How can a small helical protein grip a surface where exposed aromatic rings lie among acidic and basic side chains? Covering the rings sheds water, but any charge buried along with them needs a partner. The target here is a CDI immunity protein domain-containing protein from the Telluria group. All structures and outcomes below are computed predictions, untested by experiment.

Target sequence: MKWAKLDGIDSKNYLLYRVLMWVIAPYSNLPVDHRLKNILGAERGGGGDPGWEIECIENVNGNTDFRVWADQDISCLDDEELIYDSATFYKAVQETLEAYAVAHPARAGEIAEIIKFYGLDLIKK

Starting binder, 93 residues: QPVSEMSDEEKKAKVKEIMRAFHDNIAELKADPDVTDEEIKKFTNFFFDLALKYVVSDAKKRALEYVRLYYSNPDMHKLFKSREDFKKWKLNN

A model of the two together, with the target as the first chain:
Amino acid sequence: MKWAKLDGIDSKNYLLYRVLMWVIAPYSNLPVDHRLKNILGAERGGGGDPGWEIECIENVNGNTDFRVWADQDISCLDDEELIYDSATFYKAVQETLEAYAVAHPARAGEIAEIIKFYGLDLIKK
Amino acid sequence: QPVSEMSDEEKKAKVKEIMRAFHDNIAELKADPDVTDEEIKKFTNFFFDLALKYVVSDAKKRALEYVRLYYSNPDMHKLFKSREDFKKWKLNN
Repeated sequence: MKWAKLDGIDSKNYLLYRVLMWVIAPYSNLPVDHRLKNILGAERGGGGDPGWEIECIENVNGNTDFRVWADQDISCLDDEELIYDSATFYKAVQETLEAYAVAHPARAGEIAEIIKFYGLDLIKK
Repeated sequence: QPVSEMSDEEKKAKVKEIMRAFHDNIAELKADPDVTDEEIKKFTNFFFDLALKYVVSDAKKRALEYVRLYYSNPDMHKLFKSREDFKKWKLNN
């Protein structure tokens, strides 16, 4: 995966990867995981500019799913809101972080620590 | 094909095409140390001026102008915590 590109991404996951571009895109001096820590932490969700939302929900099996939303006028995608399972969500997070580290080598050490902190390197290969 | 000859569905498809190309390229430009803030602003304005030719809805125009500001302003901060906050803003602006 190349940073911020949908090439090679299954079209059902375009919404997820585009929203993660906004979640992980630190166009400020904030930590790379600034927004991600709210989503994966006690708040179990987050939202932000330019028009996205992620919410942790419990599925019928008692596992965590992720409801992902982006305003269609902003995203210009076919899907406005979808629910992704944990495996799909965490794989996309790991891929997006790794792609960002390639695009921004100065942040690669920070990103490696985030991947380790959330156990993303232990999620399926 | 002139815009006046396009159906609403053709216009929507054109906006999607233009915005896909913008989103696919803007992140790389912002990461390039040889690209100035002024060049990013020109790139952003080019794509948004082009997309806005095909947009008829005032709400969609306002949303695209917001995204233009988001990418053109390096100090842009979170304005919304949720989908409902964004919808209130779009409705009132």

Each variant is built from, and compared with, the best design so far, called the parent sequence. Residues belong to the binder unless marked as the target's.

## Variant 1

Q: Glu28 (helix 1) pairs with target Lys5, Tyr71 (helix 3) hydrogen-bonds to target Trp22, and Lys81 (loop) grazes target Gly47. Does Glu28→Ser, Tyr71→Phe and Lys81→Ile make a tighter or looser predicted binder?

A: Looser, with no reliable placement. Removing a charge and a hydroxyl may cost polar bonds, but no substitution is isolated.

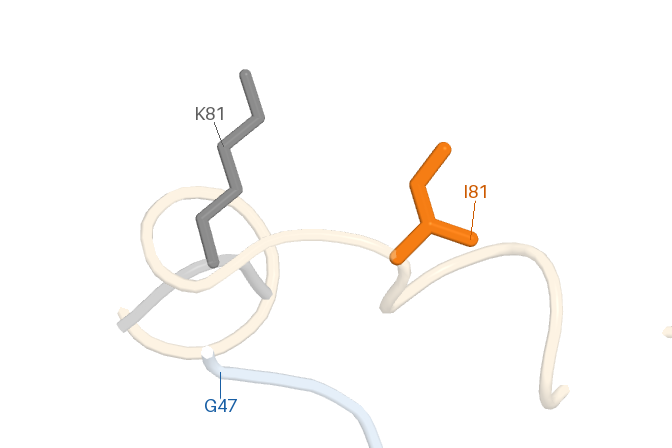
Lys81→Ile near target Gly47, overlaid on the parent's pose, with the old side chain gray, the new orange and target residues blue. The close-ups each come from a single predicted structure, whose polar contacts are dashed; the discussion ignores those that don't recur across predictions.

## Variant 2

Q: Met19 (helix 1) rests on target Cys76, Lys60 (helix 3) pairs with target Asp73, and Lys81 grazes target Gly47. Are Met19→Pro, Lys60→Tyr and Lys81→Met a gain or a loss?

A: Seemingly a loss, as the predicted docking becomes uncertain. Proline could disrupt helix 1, though the other substitutions may contribute.

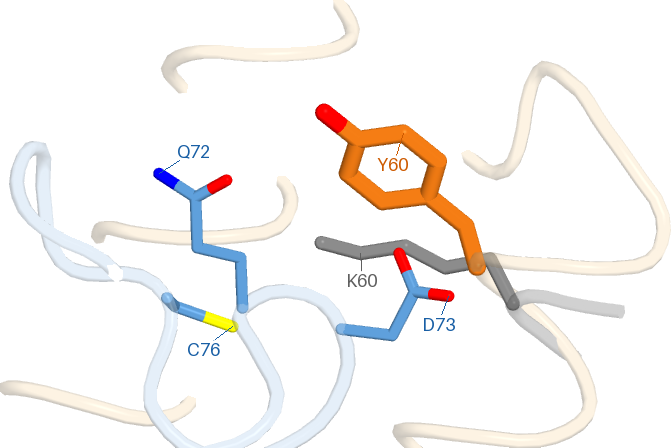
Lys60→Tyr by target Gln72, Asp73 and Cys76, overlaid on the parent's pose.

## Variant 3

Q: Tyr71 hydrogen-bonds to target Trp22. Can Tyr71→Trp be regarded as beneficial?

A: No, it is predicted to be detrimental, and no dependable complex emerges. Like phenylalanine, tryptophan lacks the hydroxyl that probably makes this bond.

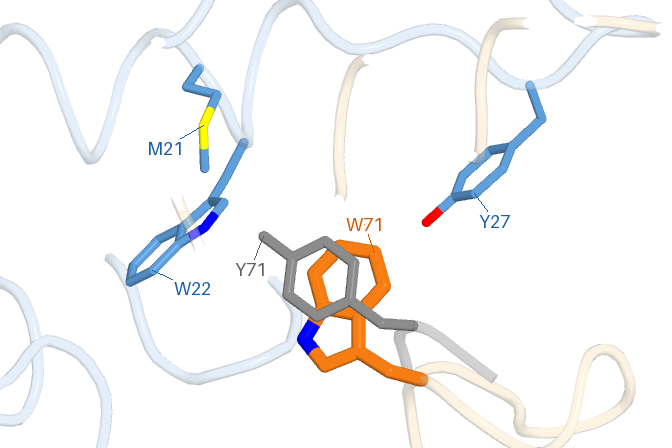
Tyr71→Trp near target Met21, Trp22 and Tyr27.

## Variant 4

Q: Tyr70 (helix 3) lies against target Asp49 and Pro50. Would Tyr70→Phe be worth keeping?

A: No, predicted binding declines and the pose becomes doubtful. A polar group may help here, although the parent's contacts do not show why.

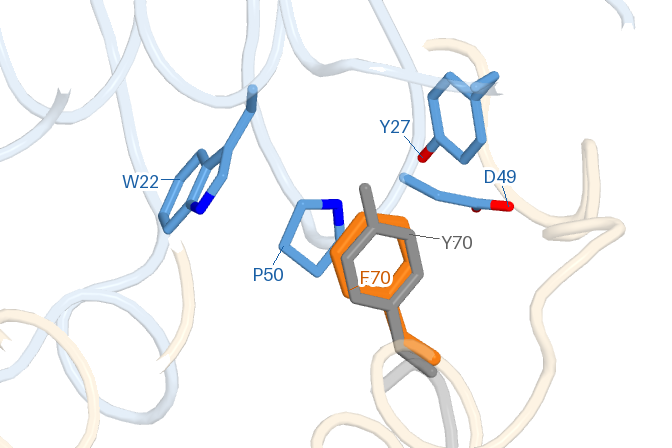
Tyr70→Phe near target Tyr27, Asp49 and Pro50.

## Variant 5

Q: Arg83 (helix 4) lies on target Trp69 and pairs with target Glu81, close to the like charge of target Arg67. Is Arg83→Tyr expected to bind more tightly or loosely?

A: Much more tightly, and it becomes the parent sequence. Tyr83 hydrogen-bonds to target Glu53 and, through backbone, target Glu43, while covering target Gly45, Gly46 and Glu55. Asp24 loses its bonds to target Lys5 and Arg18, and Phe86 leaves target Asp71. The gain may reflect this wider rearrangement more than tyrosine itself.

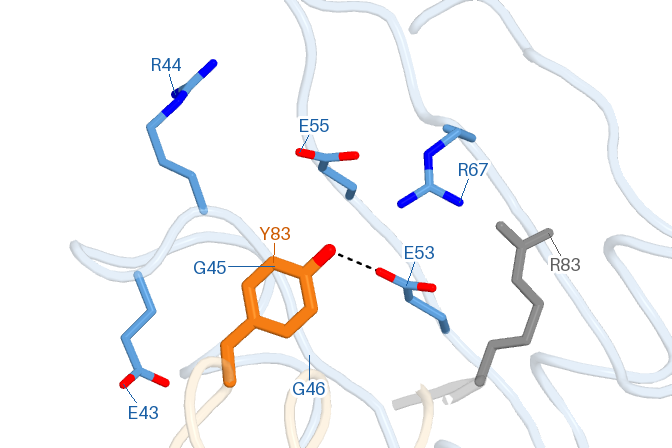
Arg83→Tyr among target Glu43, Glu53, Glu55 and Arg67, with the old binder overlaid on the new pose.

## Variant 6

Q: Glu28 now rests against target Lys2. Is Glu28→Leu a gain or a loss?

A: A predicted loss. Leu28 only brushes target Trp3, and new contacts elsewhere do not compensate. An acid probably suits this lysine-bearing stretch better.

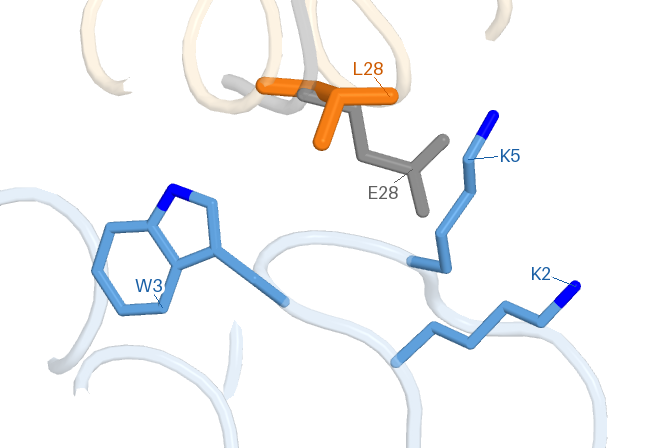
Glu28→Leu near target Lys2, Trp3 and Lys5.

## Variant 7

Q: Phe80, in the loop before helix 4, covers target Gly48. Is Phe80→Asn beneficial?

A: No, it is predicted to be highly detrimental, leaving no trustworthy pose. A small amide probably cannot replace a broad ring against the glycine-rich segment.

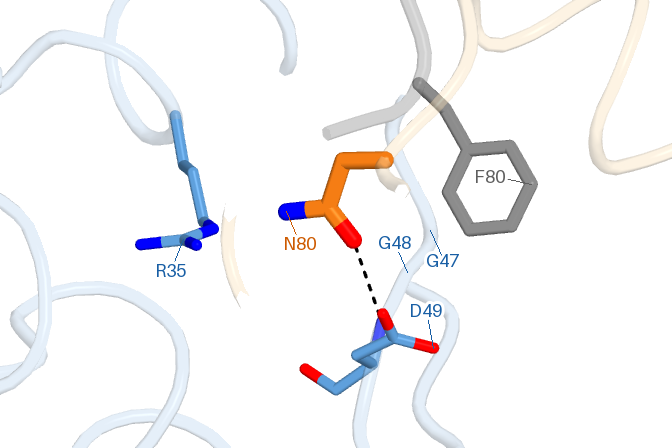
Phe80→Asn near target Gly47, Gly48 and Asp49.

## Variant 8

Q: Lys90 (helix 4) pairs with target Glu53 and lies on target Trp69, near target Arg67. Would Lys90→Tyr be worth adopting?

A: No, predicted binding declines sharply and the placement is unreliable. Losing the salt bridge is a plausible cause.

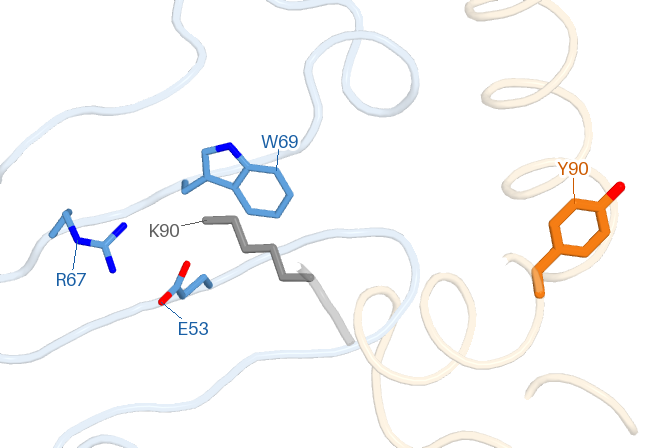
Lys90→Tyr by target Glu53, Arg67 and Trp69, overlaid on the parent's pose.

## Variant 9

Q: Ala31 (helix 1) touches target His104, Tyr70 covers target Asp49 and Pro50, and Leu79 (loop) grazes target Arg35. Do Ala31→Ser, Tyr70→Ala and Leu79→Tyr tighten or loosen predicted binding?

A: They loosen it greatly, and no convincing complex forms. Stripping Tyr70 of both ring and hydroxyl may contribute, but the effects cannot be separated.

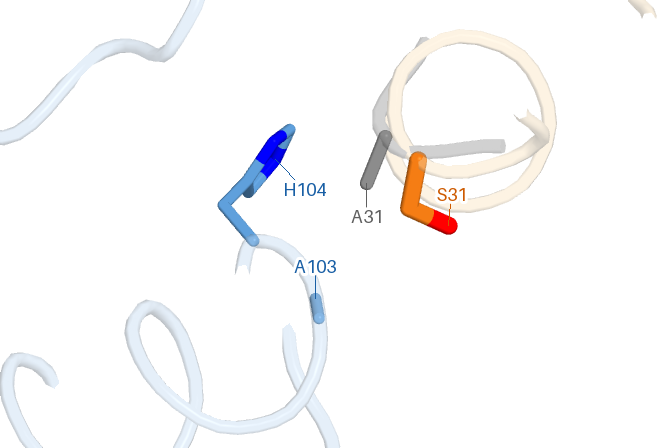
Ala31→Ser near target Ala103 and His104.

## Variant 10

Q: Asp24 (helix 1) touches target Lys5 near target Asp7, Phe86 (helix 4) covers target Gly47, Gly48, Trp52 and Glu53, and Lys90 pairs with that glutamate. Are Asp24→Glu, Phe86→Leu and Lys90→Arg a gain or a loss?

A: A loss in the prediction. Glu24 keeps the same neighbors, but Leu86 and Arg90 make no lasting contact. Helix 4 apparently needs the right shape as well as the right charge.

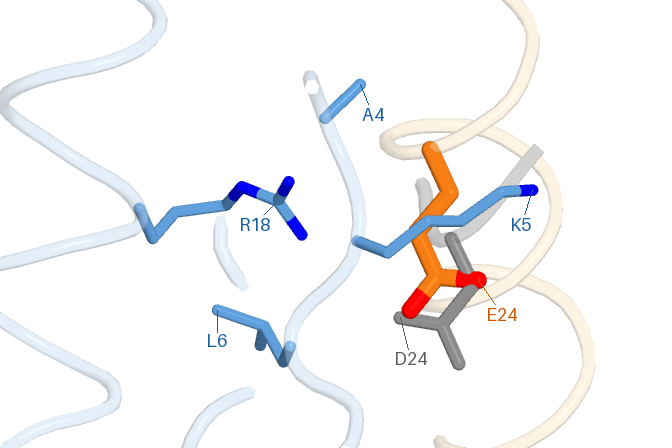
Asp24→Glu near target Lys5, Leu6 and Arg18.

## Variant 11

Q: His23 (helix 1) touches target Arg18, Phe47 (helix 2) has no lasting partner, and Tyr83 bonds to target Glu43 and Glu53. Are His23→Tyr, Phe47→His and Tyr83→Arg beneficial?

A: Yes, predicted binding improves, and all three carry forward. Tyr23 fits among target Arg18, Met21, Trp22 and Ser75 and hydrogen-bonds to the backbone of target Ile74. Arg83 pairs with target Glu53 and Glu81 beside target Trp69, while His47 stays disengaged. The larger ring at 23 plausibly helps, though it is not tested alone.

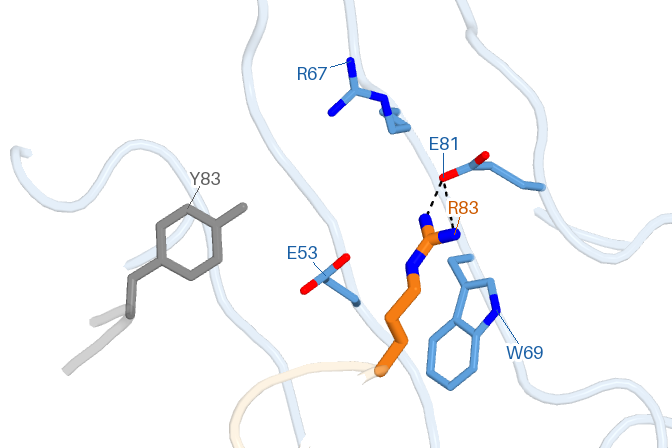
Tyr83→Arg among target Glu53, Trp69 and Glu81, with the old binder overlaid on the new pose.

## Variant 12

Q: Ala27 (helix 1) touches target Trp3, Lys60 touches target Asp73, and Phe86 lies on target Trp69, Asp71 and Ile74. Would Ala27→Met, Lys60→Gln and Phe86→Tyr be worth keeping?

A: Yes, predicted binding improves, making this the parent sequence. Met27 additionally reaches target Ala4 and Met21, Gln60 hydrogen-bonds to the backbone of target Asp73, and Tyr86 adds a hydrogen bond to target Asp71. Fuller nonpolar packing and new polar bonds may share the credit.

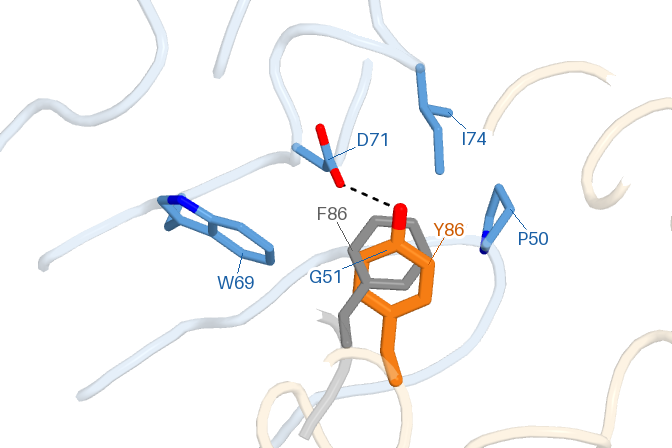
Phe86→Tyr near target Trp69, Asp71 and Ile74.

## Variant 13

Q: Tyr70 covers target Asp49 and Pro50, Arg83 pairs with target Glu53 and Glu81, and Tyr86 bonds to target Asp71. Do Tyr70→Asp, Arg83→Asp and Tyr86→Ala give a tighter or looser binder?

A: Neither; predicted affinity roughly matches the parent sequence, which stays. Asp70 hydrogen-bonds to target Tyr27, which Ala86 brushes. Asp83 pairs with target Arg35, and Lys90 with target Asp49. Helix 4 seems to shift, trading old partners for new.

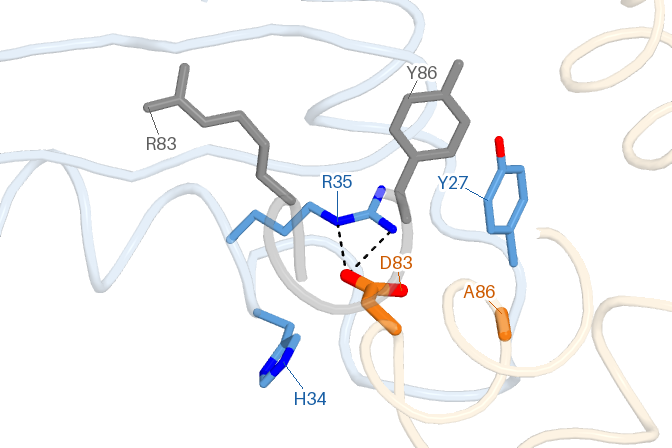
Arg83→Asp and Tyr86→Ala near target Tyr27 and Arg35, with the old binder overlaid on the new pose.

## Variant 14

Q: Arg83 pairs with target Glu53 and Glu81 and touches target Trp69. In this parent sequence, is Arg83→Tyr a gain or a loss?

A: Seemingly a wash in the prediction, so Arg83 stays. Tyr83 lies on target Gly47, Glu53 and Trp69, perhaps offsetting the lost salt bridges. It misses the hydrogen bonds of variant 5, suggesting that its value depends on context.

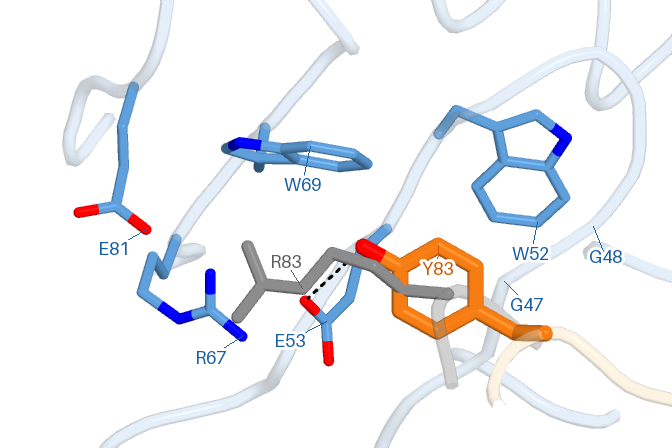
Arg83→Tyr near target Gly47, Glu53, Trp69 and Glu81.

## Variant 15

Q: Tyr23 sits by target Trp22 and bonds to target Ile74, Glu28 pairs with target Lys5, and Ala63 (helix 3) touches target Ile74. Are Tyr23→Leu, Glu28→Asn and Ala63→Leu beneficial?

A: No, they are predicted to be strongly detrimental. Leu23 loses both those contacts, Asn28 forms no salt bridge, and Leu63 extends to target Asp73. Arg20 also parts from target Leu6 and Asp7, so helix 1 probably grips less well overall.

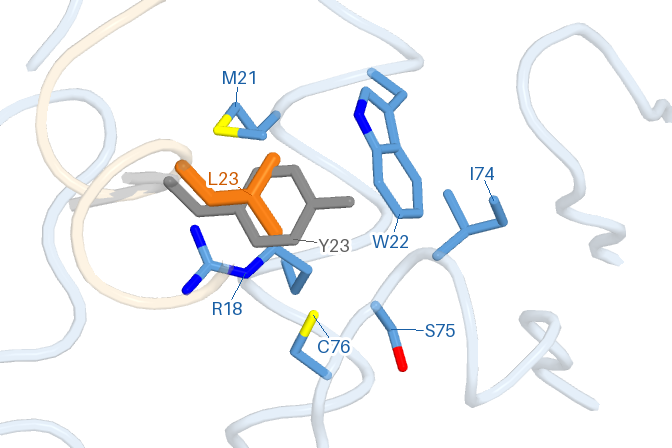
Tyr23→Leu among target Arg18, Trp22, Ile74 and Ser75.

## Variant 16

Q: Leu64 (helix 3) lightly touches target Asp73 and Ile74. Would Leu64→Asp be worth adopting?

A: No, predicted binding falls steeply. Asp64 only grazes target Asp73. Such slight contacts explain little, but like-charge repulsion or poorer packing within the binder could be responsible.

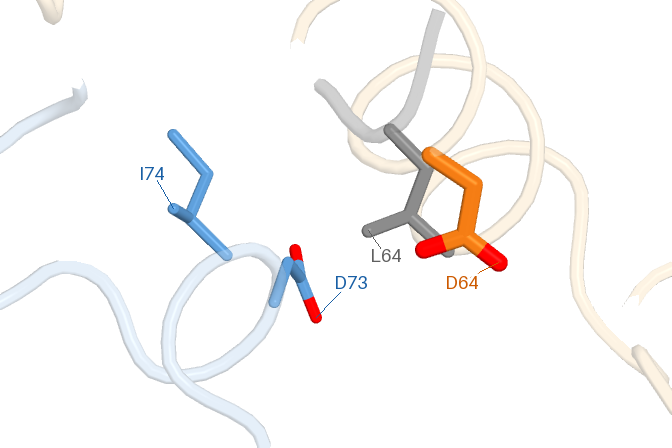
Leu64→Asp near target Asp73 and Ile74.

## Variant 17

Q: Tyr23 lies against target Arg18 and Trp22. In helix 3, Tyr66 hydrogen-bonds to target Asp49 and Val67 touches target Ile74. Do Tyr23→Arg, Tyr66→Trp and Val67→Ala tighten or loosen predicted binding?

A: They loosen it greatly, with no credible pose. Arg23 may repel target Arg18, while the other substitutions remove a hydroxyl and nonpolar bulk.

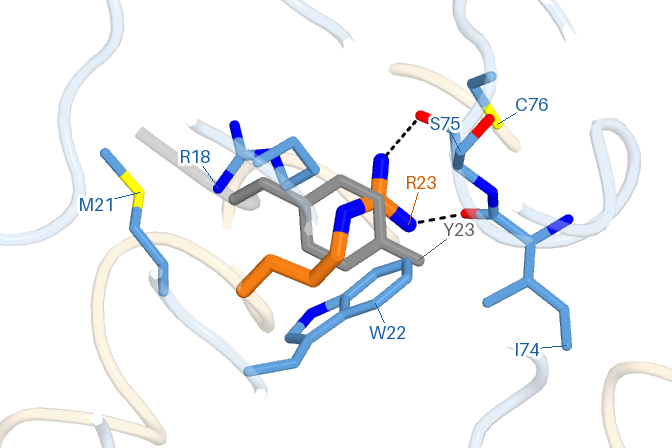
Tyr23→Arg near target Arg18, Trp22 and Ile74.

## Variant 18

Q: Arg20 (helix 1) touches target Leu6 and pairs with target Asp7, Lys78 (loop) grazes target Asp49, and Arg83 pairs with target Glu53 and Glu81. Are Arg20→Lys, Lys78→Leu and Arg83→Tyr a gain or a loss?

A: Neither, by prediction, and the parent sequence stands. Lys20 only brushes target Arg18, Leu78 still grazes target Asp49, and Tyr83 lies on target Gly48 and Glu53. A new salt bridge from Lys87 to that glutamate may offset the loop's lost backbone bonds to target Asp49.

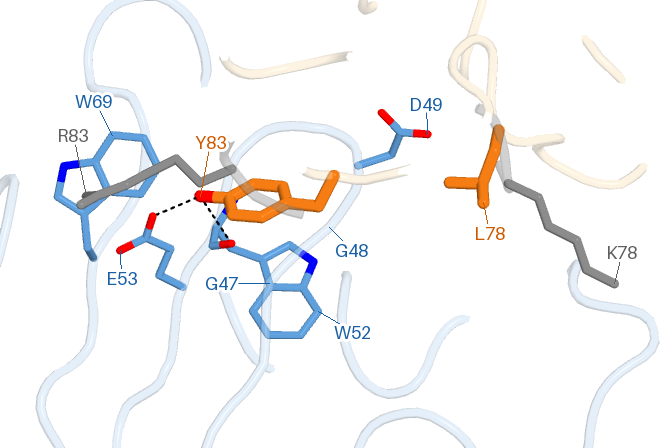
Arg83→Tyr and Lys78→Leu near target Gly48, Asp49 and Glu53, with the old binder overlaid on the new pose.

## What the target favors

Variant 12 is the best design, with a confidently modelled interface and far better predicted binding than the start. It carries His23→Tyr, Ala27→Met, Phe47→His, Lys60→Gln and Phe86→Tyr.

Final sequence: QPVSEMSDEEKKAKVKEIMRAFYDNIMELKADPDVTDEEIKKFTNFHFDLALKYVVSDAQKRALEYVRLYYSNPDMHKLFKSREDYKKWKLNN

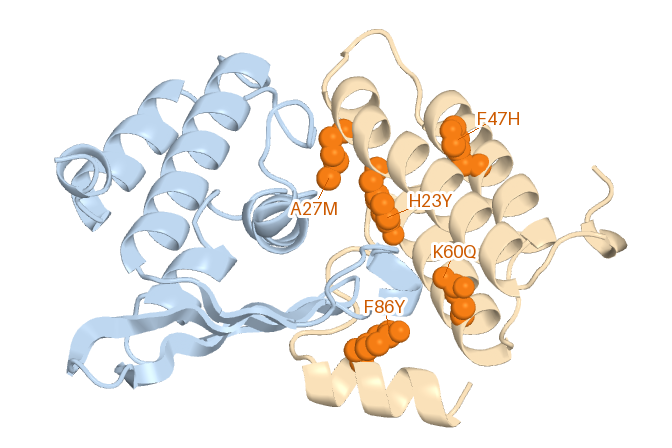
The final complex, with the target pale blue, the binder pale orange and side chains that differ from the start as orange spheres.

On helix 1, the predictions favor Tyr23 reaching target Trp22 and Ile74, Met27 against target Trp3 and Met21, and an acid at 28 near target Lys5. On helix 3, they favor Gln60 by target Asp73, nonpolar residues at 64 and 67, and tyrosines at 66, 70 and 71 facing target Asp49, Pro50 and Trp22. Several of these preferences rest on combined substitutions.

Beyond helix 3, Phe80 and Lys90 appear worth preserving. Arg83 and Tyr86 suit the acids around target Trp69, but are more negotiable, since tyrosine at 83 or a rearranged helix 4 does about as well.

The predictions disfavor an acid at 64, a small polar residue at 80, phenylalanine at 70, tryptophan at 71, and trading the charge at 28 or 90 for a hydrophobic side chain. Overall, they favor side chains that cover nonpolar surface while offering a polar partner to the groups around it.